# Designing a minibinder against a GNAT acetyltransferase domain

The target was an acetyltransferase (GNAT) domain-containing protein from Cytophagales.

Target sequence: MYKYQHIQTENIDLVKDFLLELGSGAESFRYFDKRPVETVLKHVLAVVLTDETNKPIAYGHLDREGENLWLGIAVAEKAQGLGLGKKVMEYLIKYAQNKKEKSIALTVDKNNLRAIKLYEHYNFVRVLEKETHYQYQYQVP

Starting binder: MEVEIKVEAKMTPEERRQLEAVVAKYLEQMRRGTTSIIVVVELTNGALFELTLKKRDGVARVRIRRA

The two are predicted to dock like this:
Amino acid sequence: MYKYQHIQTENIDLVKDFLLELGSGAESFRYFDKRPVETVLKHVLAVVLTDETNKPIAYGHLDREGENLWLGIAVAEKAQGLGLGKKVMEYLIKYAQNKKEKSIALTVDKNNLRAIKLYEHYNFVRVLEKETHYQYQYQVP
Amino acid sequence: MEVEIKVEAKMTPEERRQLEAVVAKYLEQMRRGTTSIIVVVELTNGALFELTLKKRDGVARVRIRRA
């Protein structure tokens, strides 16, 4: 049994708990290095995926900044290899479709081959290259 | 605390059992002070149900619908 827990003021600590489980993923998912977790309360969506025991195992968000809707996904280190990135991606895309969003953007380190493969599988298209990372765009149908 | 439950979806007996267990746990959180919960639950058969629980003026209102 999985639960997609929508983050609100009342359960913001679930984001902190997820970050404690992130492990080596923190090298590639750095959104909170300079942002307090409360930043997500202003997002279009922030969600923590929990397992049957209420353990945080994945995170996703849609963060509107200007004309872009920015996607972030991370999976807890001990929950890798279970297809959770795919689950969160599908949830975020469906949510964006239901909200009639036009497109989704993201950035990804060039050496994060697993994440790049995931994004391209879901038809994200590389639109910009920087020194250490790419920007991808997805047009929401 | 008074509880009002609105079920907006048909569910199998097994789906009902799983959802009732989840709702009971969230109602306990609401008794302890939580006022808003929005969660989509993936049941063991893969079915997705949206639970919205909100408490106001001592009344917890629960909405259950298929996601």
């Amino acid at each position: 049994m999985y639960k997609y827990q929508h983050i609100q003021t009342e359960n913001i600590d679930l984001v902190k708990d997820f970050l404690l489980e992130l492990g080596s993923g923190a090298e590639s998912f750095r959104y909170f290095d300079k942002r307090p977790v409360e930043t997500v309360l202003k997002h279009v969506l922030a969600v923590v995926l929990t397992d049957e025991t209420n353990k945080p195992i994945a995170y996703g968000h849609l963060d509107r900044e200007g004309e872009n809707l920015w996607l972030g996904i991370a999976v807890a280190e001990k929950a890798q290899g279970l297809g959770l990135g795919k689950k969160v991606m599908e949830y975020l895309i469906k949510y964006a479709q239901n909200k009639k969003e036009k497109s989704i953007a993201l950035t990804v380190d060039k050496n994060n081959l697993r994440a790049i493969k995931l994004y391209e599988h879901y038809n994200f298209v590389r639109v910009l290259e920087k020194e250490t990372h790419y920007q991808y765009q997805y047009q929401v149908p | 605390m008074e509880v009002e439950i609105k079920v907006e979806a048909k569910m199998t007996p097994e789906e009902r059992r799983q959802l009732e267990a989840v709702v009971a746990k969230y109602l306990e959180q609401m008794r302890r002070g939580t006022t808003s919960i929005i969660v989509v639950v993936e049941l063991t058969n893969g079915a997705l149900f949206e639970l919205t629980l909100k408490k106001r003026d001592g009344v917890a209102r629960v909405r259950i619908r298929r996601a």

Everything said here about binding was inferred from computed structures, and neither the structures nor the outcomes were measured.

## The second strand and its surroundings

We began with V41S, in the binder's second strand, where the valine lay against target M1 and K3. Once the edit was made, the binder was predicted to grip about as tightly as the starting design, which remained our working design. The serine only grazed target Y2 and K3, while binder Y26 settled against K3 and binder L43 against M1. Those contacts may have made up for the lost valine.

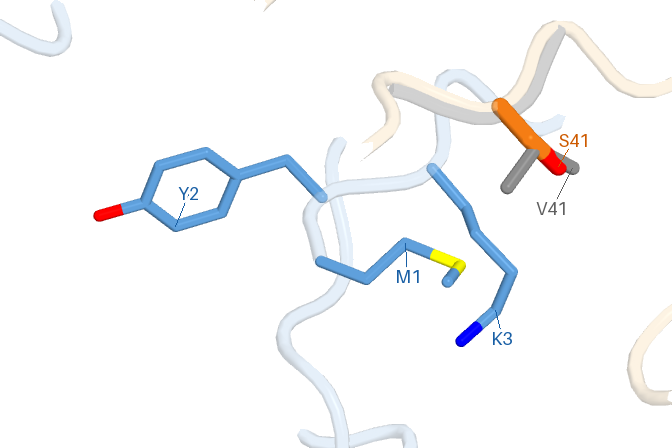
V41S near target M1, Y2 and K3, with the old side chain in gray, the new one in orange and target residues in blue. Each close-up shows one of several predicted models, with close polar atoms joined by dashes; the text counts only contacts that most of the models share.

Next door we tried E42W. The glutamate paired its backbone with target Y2, rested against that residue, and formed a salt bridge with target K87. This mutant was classed as reducing predicted affinity and was set aside. Tryptophan kept the backbone hydrogen bond and touched both Y2 and K87, but packing was apparently a poor substitute for an opposite charge.

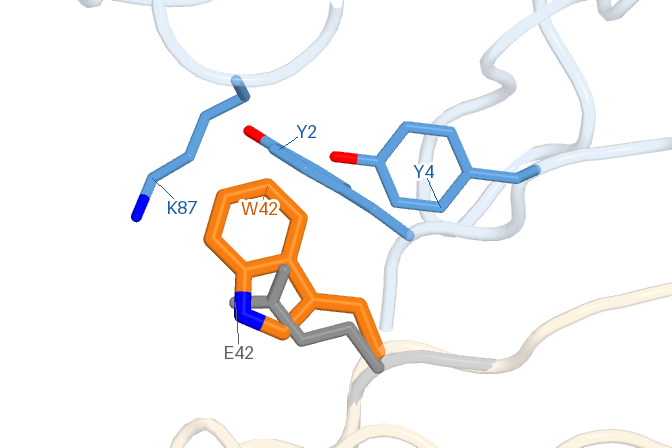
E42W with target Y2, Y4 and K87.

T35Y changed the loop leading into that strand, where the threonine hydrogen-bonded to target E10. Predicted binding went sharply down against the working design. No reliable bound arrangement emerged, so we could only guess that the ring was too large to place a hydroxyl where threonine had.

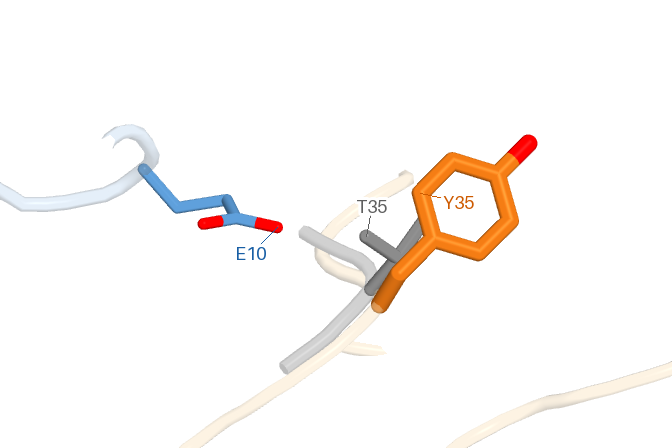
T35Y with target E10.

In the binder's first helix, Q18W replaced a glutamine that leaned on target M1. Following this edit, the binder was expected to bind far less tightly. The model could not place it with confidence; perhaps there was too little room for tryptophan beside the start of the target chain.

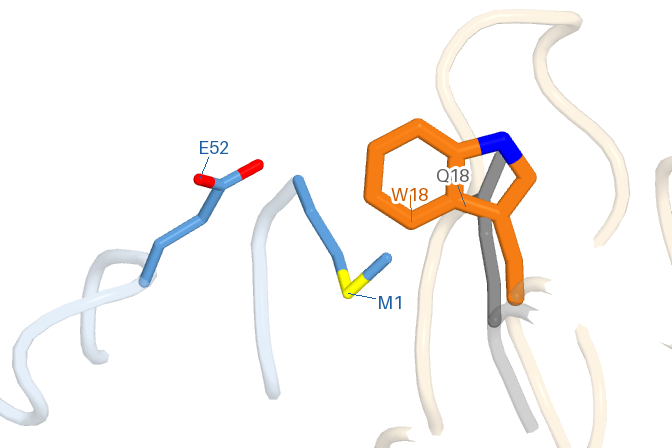
Q18W with target M1 and E52.

V41T returned to the valine lying on target M1 and K3. With threonine there, the predicted grip was far looser than the working design's, and the docking was uncertain. Threonine has nearly valine's shape, with a hydroxyl in place of a methyl. Polarity alone was an incomplete explanation, though, since serine had been tolerated.

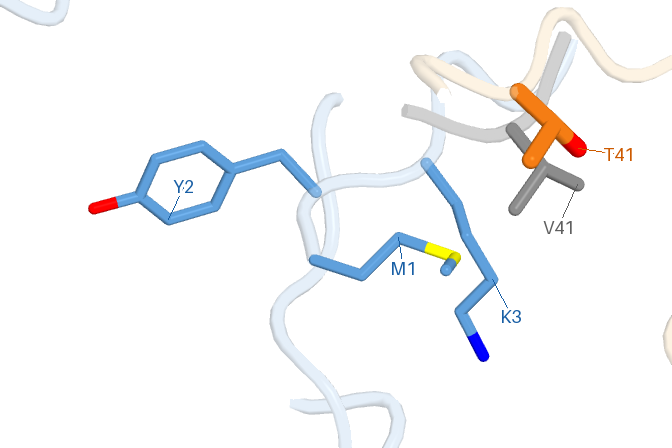
V41T with target M1, Y2 and K3.

R65S lay in the binder's fourth strand, where the arginine made no lasting contact with the target. The prediction classed this mutant as strongly affinity-enhancing, and it became the working design. Serine made no lasting contact either, but binder T35 and S36 gained backbone hydrogen bonds to target E10. The effect was presumably indirect, perhaps through the binder's fold or charge, and the contacts did not reveal how it arose.

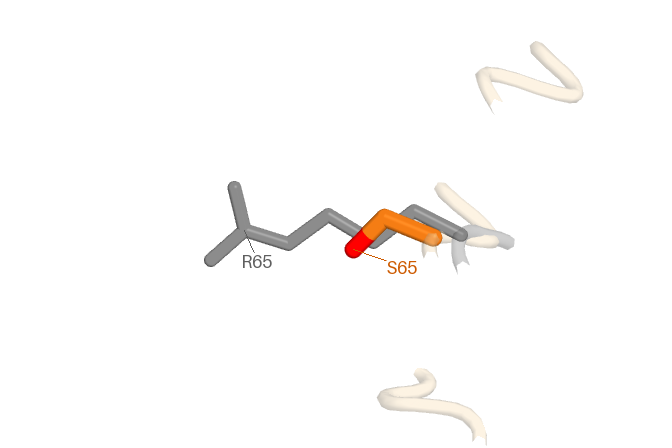
R65S, with no target residue close enough to be drawn.

On that background, V41Y put an aromatic ring in place of the valine against target M1 and K3. Computed binding fell steeply relative to the working design. There was no trustworthy pose to inspect, but the ring may have been too bulky for the site.

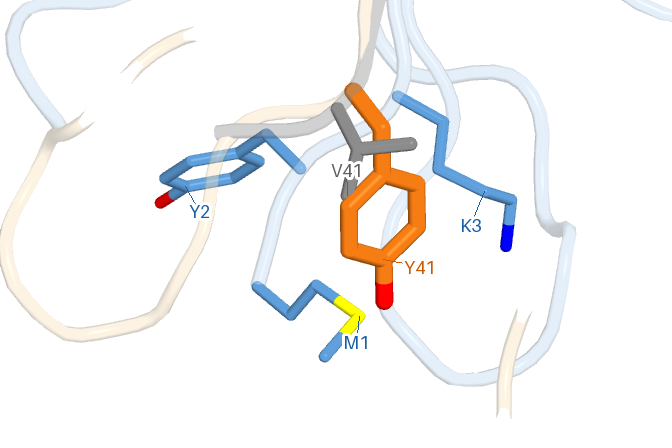
V41Y laid onto the earlier design's pose, with target M1, Y2 and K3.

E42H revisited the glutamate that paired with target Y2 and bridged to K87. After this edit, the binder was predicted to bind much less tightly, and it found no dependable position on the target. Histidine is mostly uncharged at neutral pH, so losing the salt bridge was again a plausible cause.

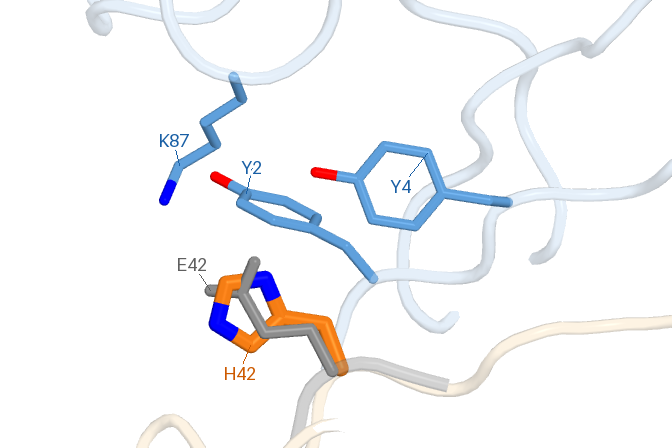
E42H with target Y2, Y4 and K87.

Then came V40E. This second-strand valine shared a backbone hydrogen bond with target Y4 and nestled against Y4 and Y91. Once it became glutamate, the modelled grip was far looser than the working design's. Yet those contacts survived, the glutamate added a hydrogen bond to Y91, and binder L48 packed against Y4. Why the loss? Probably because partly burying a charge against aromatic rings cost more in shed water than the new bond repaid.

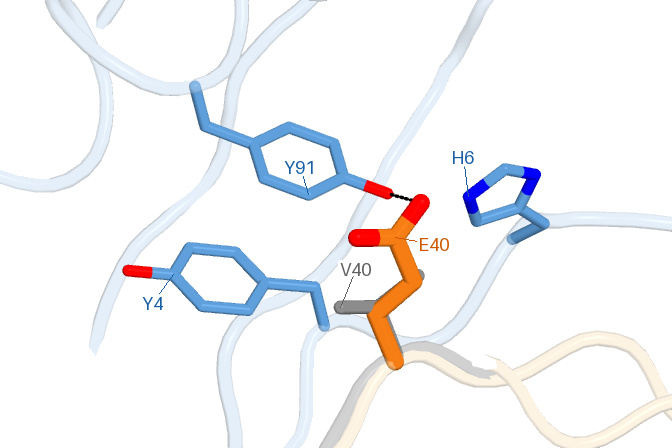
V40E with target Y4, H6 and Y91.

T44S altered the loop after the strand, where threonine just brushed target M1. This mutant fell into the affinity-reducing class by prediction. Serine had no persistent contact with the target. The missing methyl may have helped shape the loop, since so faint a contact hardly explained the result.

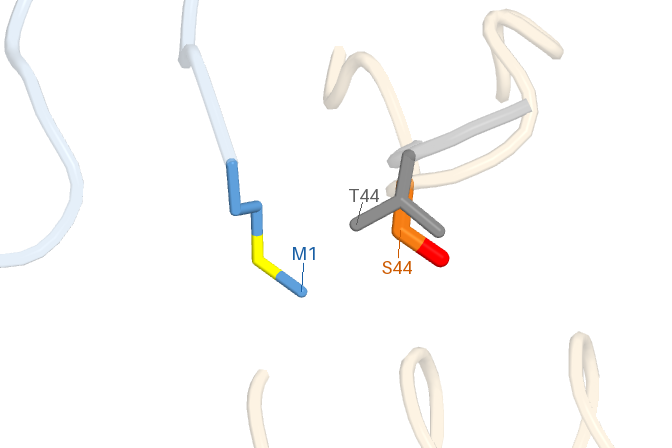
T44S with target M1.

V39L lengthened a second-strand side chain that rested on target K3 and Q5. Predicted binding was essentially flat, so the working design kept its valine. Leucine met the same residues, suggesting that the site could accommodate an extra carbon but gained little from it.

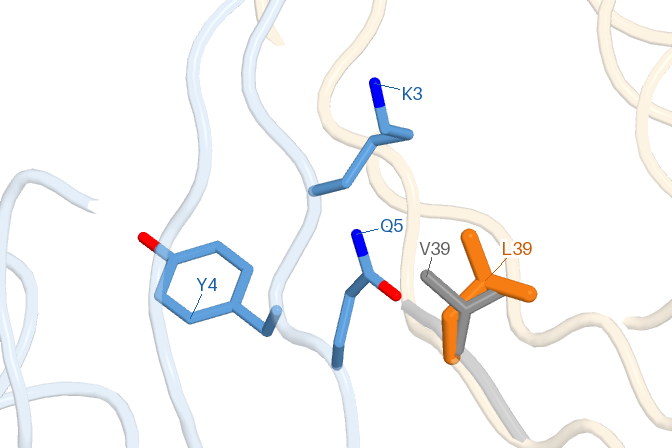
V39L with target K3, Y4 and Q5.

E42K reversed the charge of the residue that lay along target Y2 and bridged to K87. Following this edit, the binder was expected to bind far more weakly, and no convincing complex formed. Lysine would likely repel K87. Every replacement tried here had removed the negative charge, and every one had fared worse.

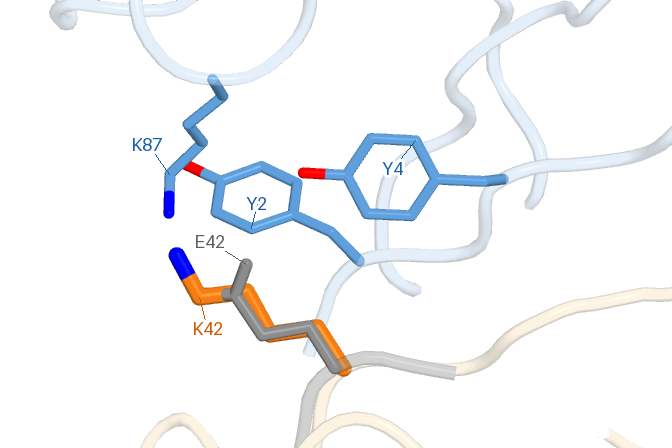
E42K laid onto the earlier design's pose, with target Y2, Y4 and K87.

Near the start of the strand, I37K replaced an isoleucine that scarcely reached target Q8. With the edit made, the binder was predicted to hold on far more loosely than the working design. Lysine merely skimmed target Q5, Q8 and N11, which explained little. Isoleucine favors strands and may have been supporting the binder's own fold.

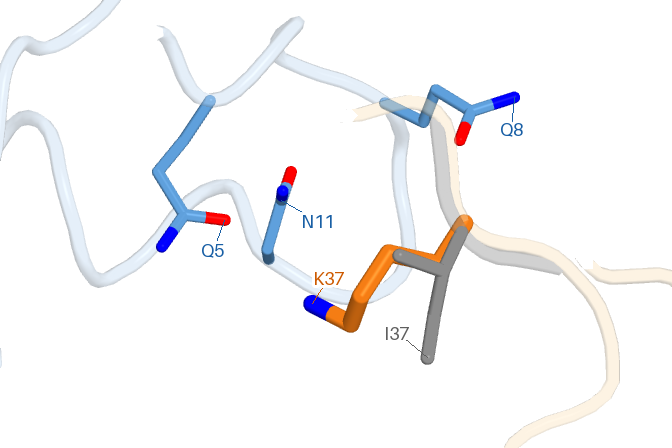
I37K with target Q5, Q8 and N11.

## The third strand and the start of the second

L48Y was in the binder's third strand, where leucine lightly touched target Y4. Its computed classification was affinity-reducing, and we left it behind. Tyrosine did pack against Y4, so fuller contact was no guarantee of improvement. The rigid ring or its hydroxyl may have fitted the surroundings poorly.

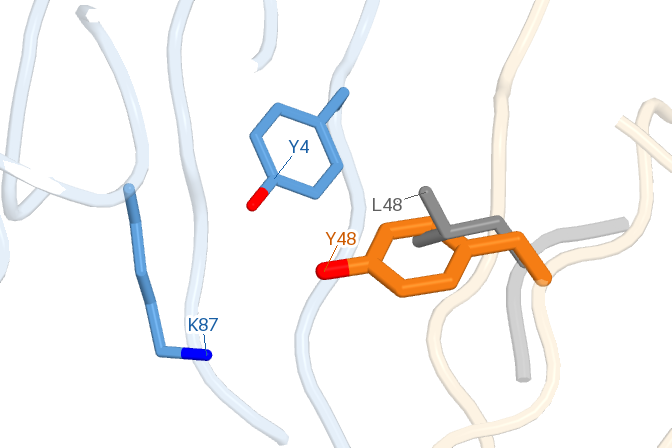
L48Y with target Y4 and K87.

S36N changed a second-strand serine that hydrogen-bonded to target Q8 and, through the backbone, to E10. Predicted binding went up, and this mutant became the working design. Asparagine kept the backbone bond to E10 but lost the bond to Q8, and binder I38 stopped packing on Q8 too. The contacts did not account for the gain, though they suggested that Q8 was dispensable.

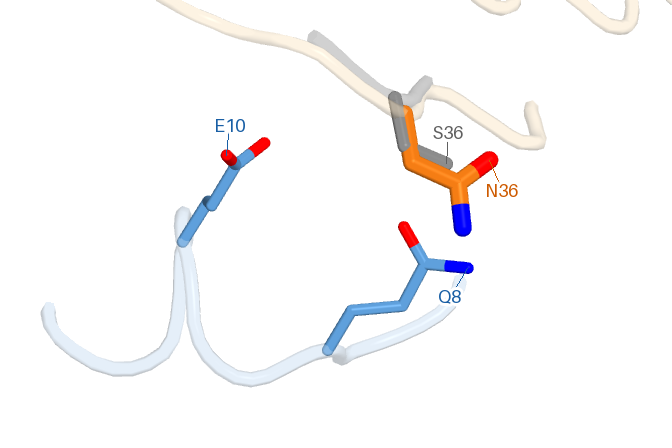
S36N with target Q8 and E10.

## The first helix and the patch around target K3

K25E reversed a charge in the binder's first helix, where lysine had no stable partner on the target. Following this edit, the binder was predicted to bind more tightly, and we carried it forward. The glutamate formed a salt bridge with target K3, and binder E42 gained a hydrogen bond to target Y4. A likely repulsion between lysines had been replaced by an attraction.

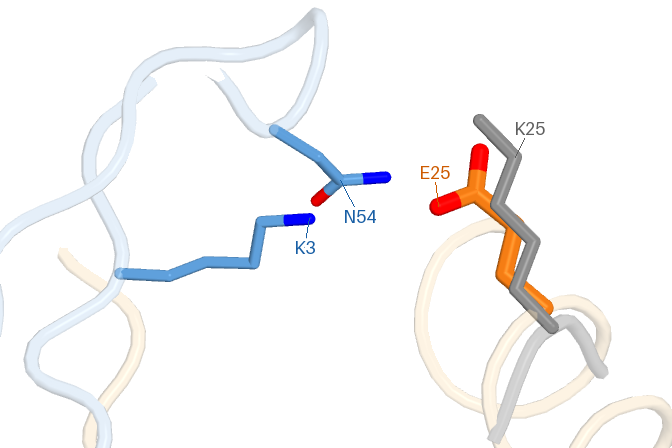
K25E with target K3 and N54.

We then tried V41S again, in a working design that now carried R65S/S36N/K25E and still rested its valine on target M1 and K3. Once the edit was made, the predicted grip was much looser. Serine again only grazed Y2 and K3. Binder E25 gained a hydrogen bond to target N54, but E42 lost its bond to Y4, and the compensating contacts seen earlier did not appear as gains. Tolerance of serine seemed to depend on the rest of the binder.

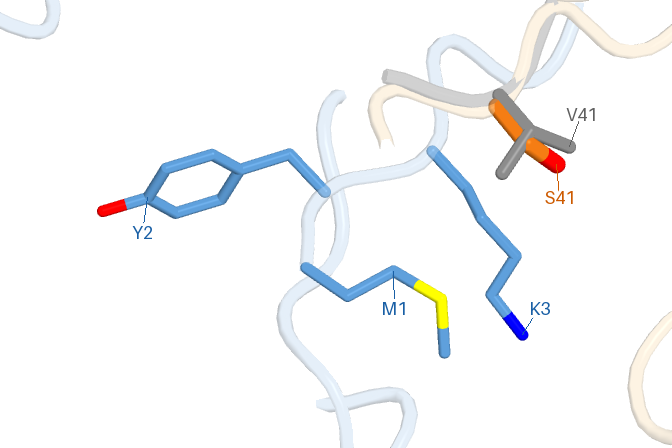
V41S with target M1, Y2 and K3.

Y26F/L48M combined edits in the first helix and third strand. Binder Y26 lay on target K3 and hydrogen-bonded to Q5, while L48 just reached target Y4. The mutant was classed as enhancing predicted affinity and became the working design. F26 packed against K3 and Q5, M48 against Y4 and Y91, and binder E25 gained a hydrogen bond to target N54. Flexible methionine may have fitted the tyrosines better than the ring tried there earlier, but neither edit was tested alone, so neither could take the credit.

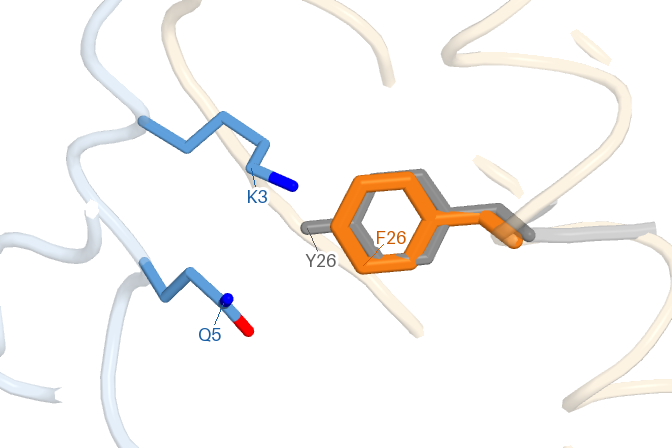
Y26F with target K3 and Q5.

## The whole interface

The best design overall carried K25E/Y26F/S36N/L48M/R65S. It was predicted to bind far better than the starting binder, with a confidently modelled interface.

Final binder: MEVEIKVEAKMTPEERRQLEAVVAEFLEQMRRGTTNIIVVVELTNGAMFELTLKKRDGVARVRISRA

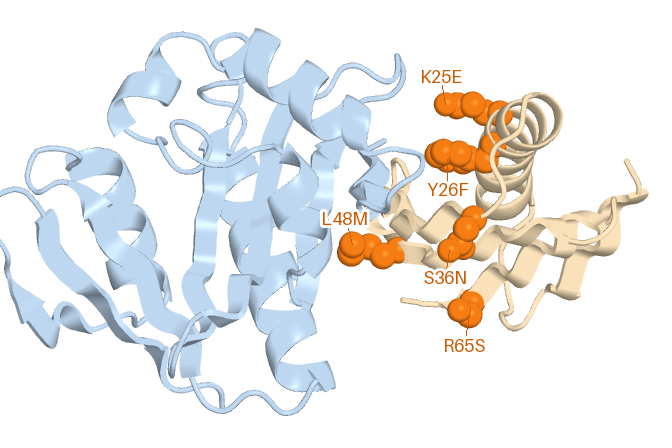
The final complex, with the target in pale blue, the binder in pale orange and the side chains that differ from the start as orange spheres.

So what did this target want? The predictions favored a binder strand paired with the target's N-terminal strand, with backbone bonds from binder I38, V40 and E42 to target H6, Y4 and Y2. Along it, they favored compact nonpolar side chains: valine at 40 against target Y4 and Y91, valine at 41 against M1 and K3, and valine or leucine at 39. They also favored glutamates at binder positions 42 and 25, facing target K87 and K3.

Around that core, binder Q18 and V22 covered target M1, and T35 and N36 held target E10. Phenylalanine at 26 and methionine at 48 were favored as a pair, and serine at 65 helped without any steady contact of its own.

The predictions argued against large rings at binder positions 18, 35, 41 and 48, glutamate at 40, lysine at 37, serine at 44, and any loss of the negative charge at 42. Small polar residues at 41 were unreliable at best. Above all, they favored side chains whose size and charge suited their surroundings, because extra contacts alone did not ensure better predicted binding.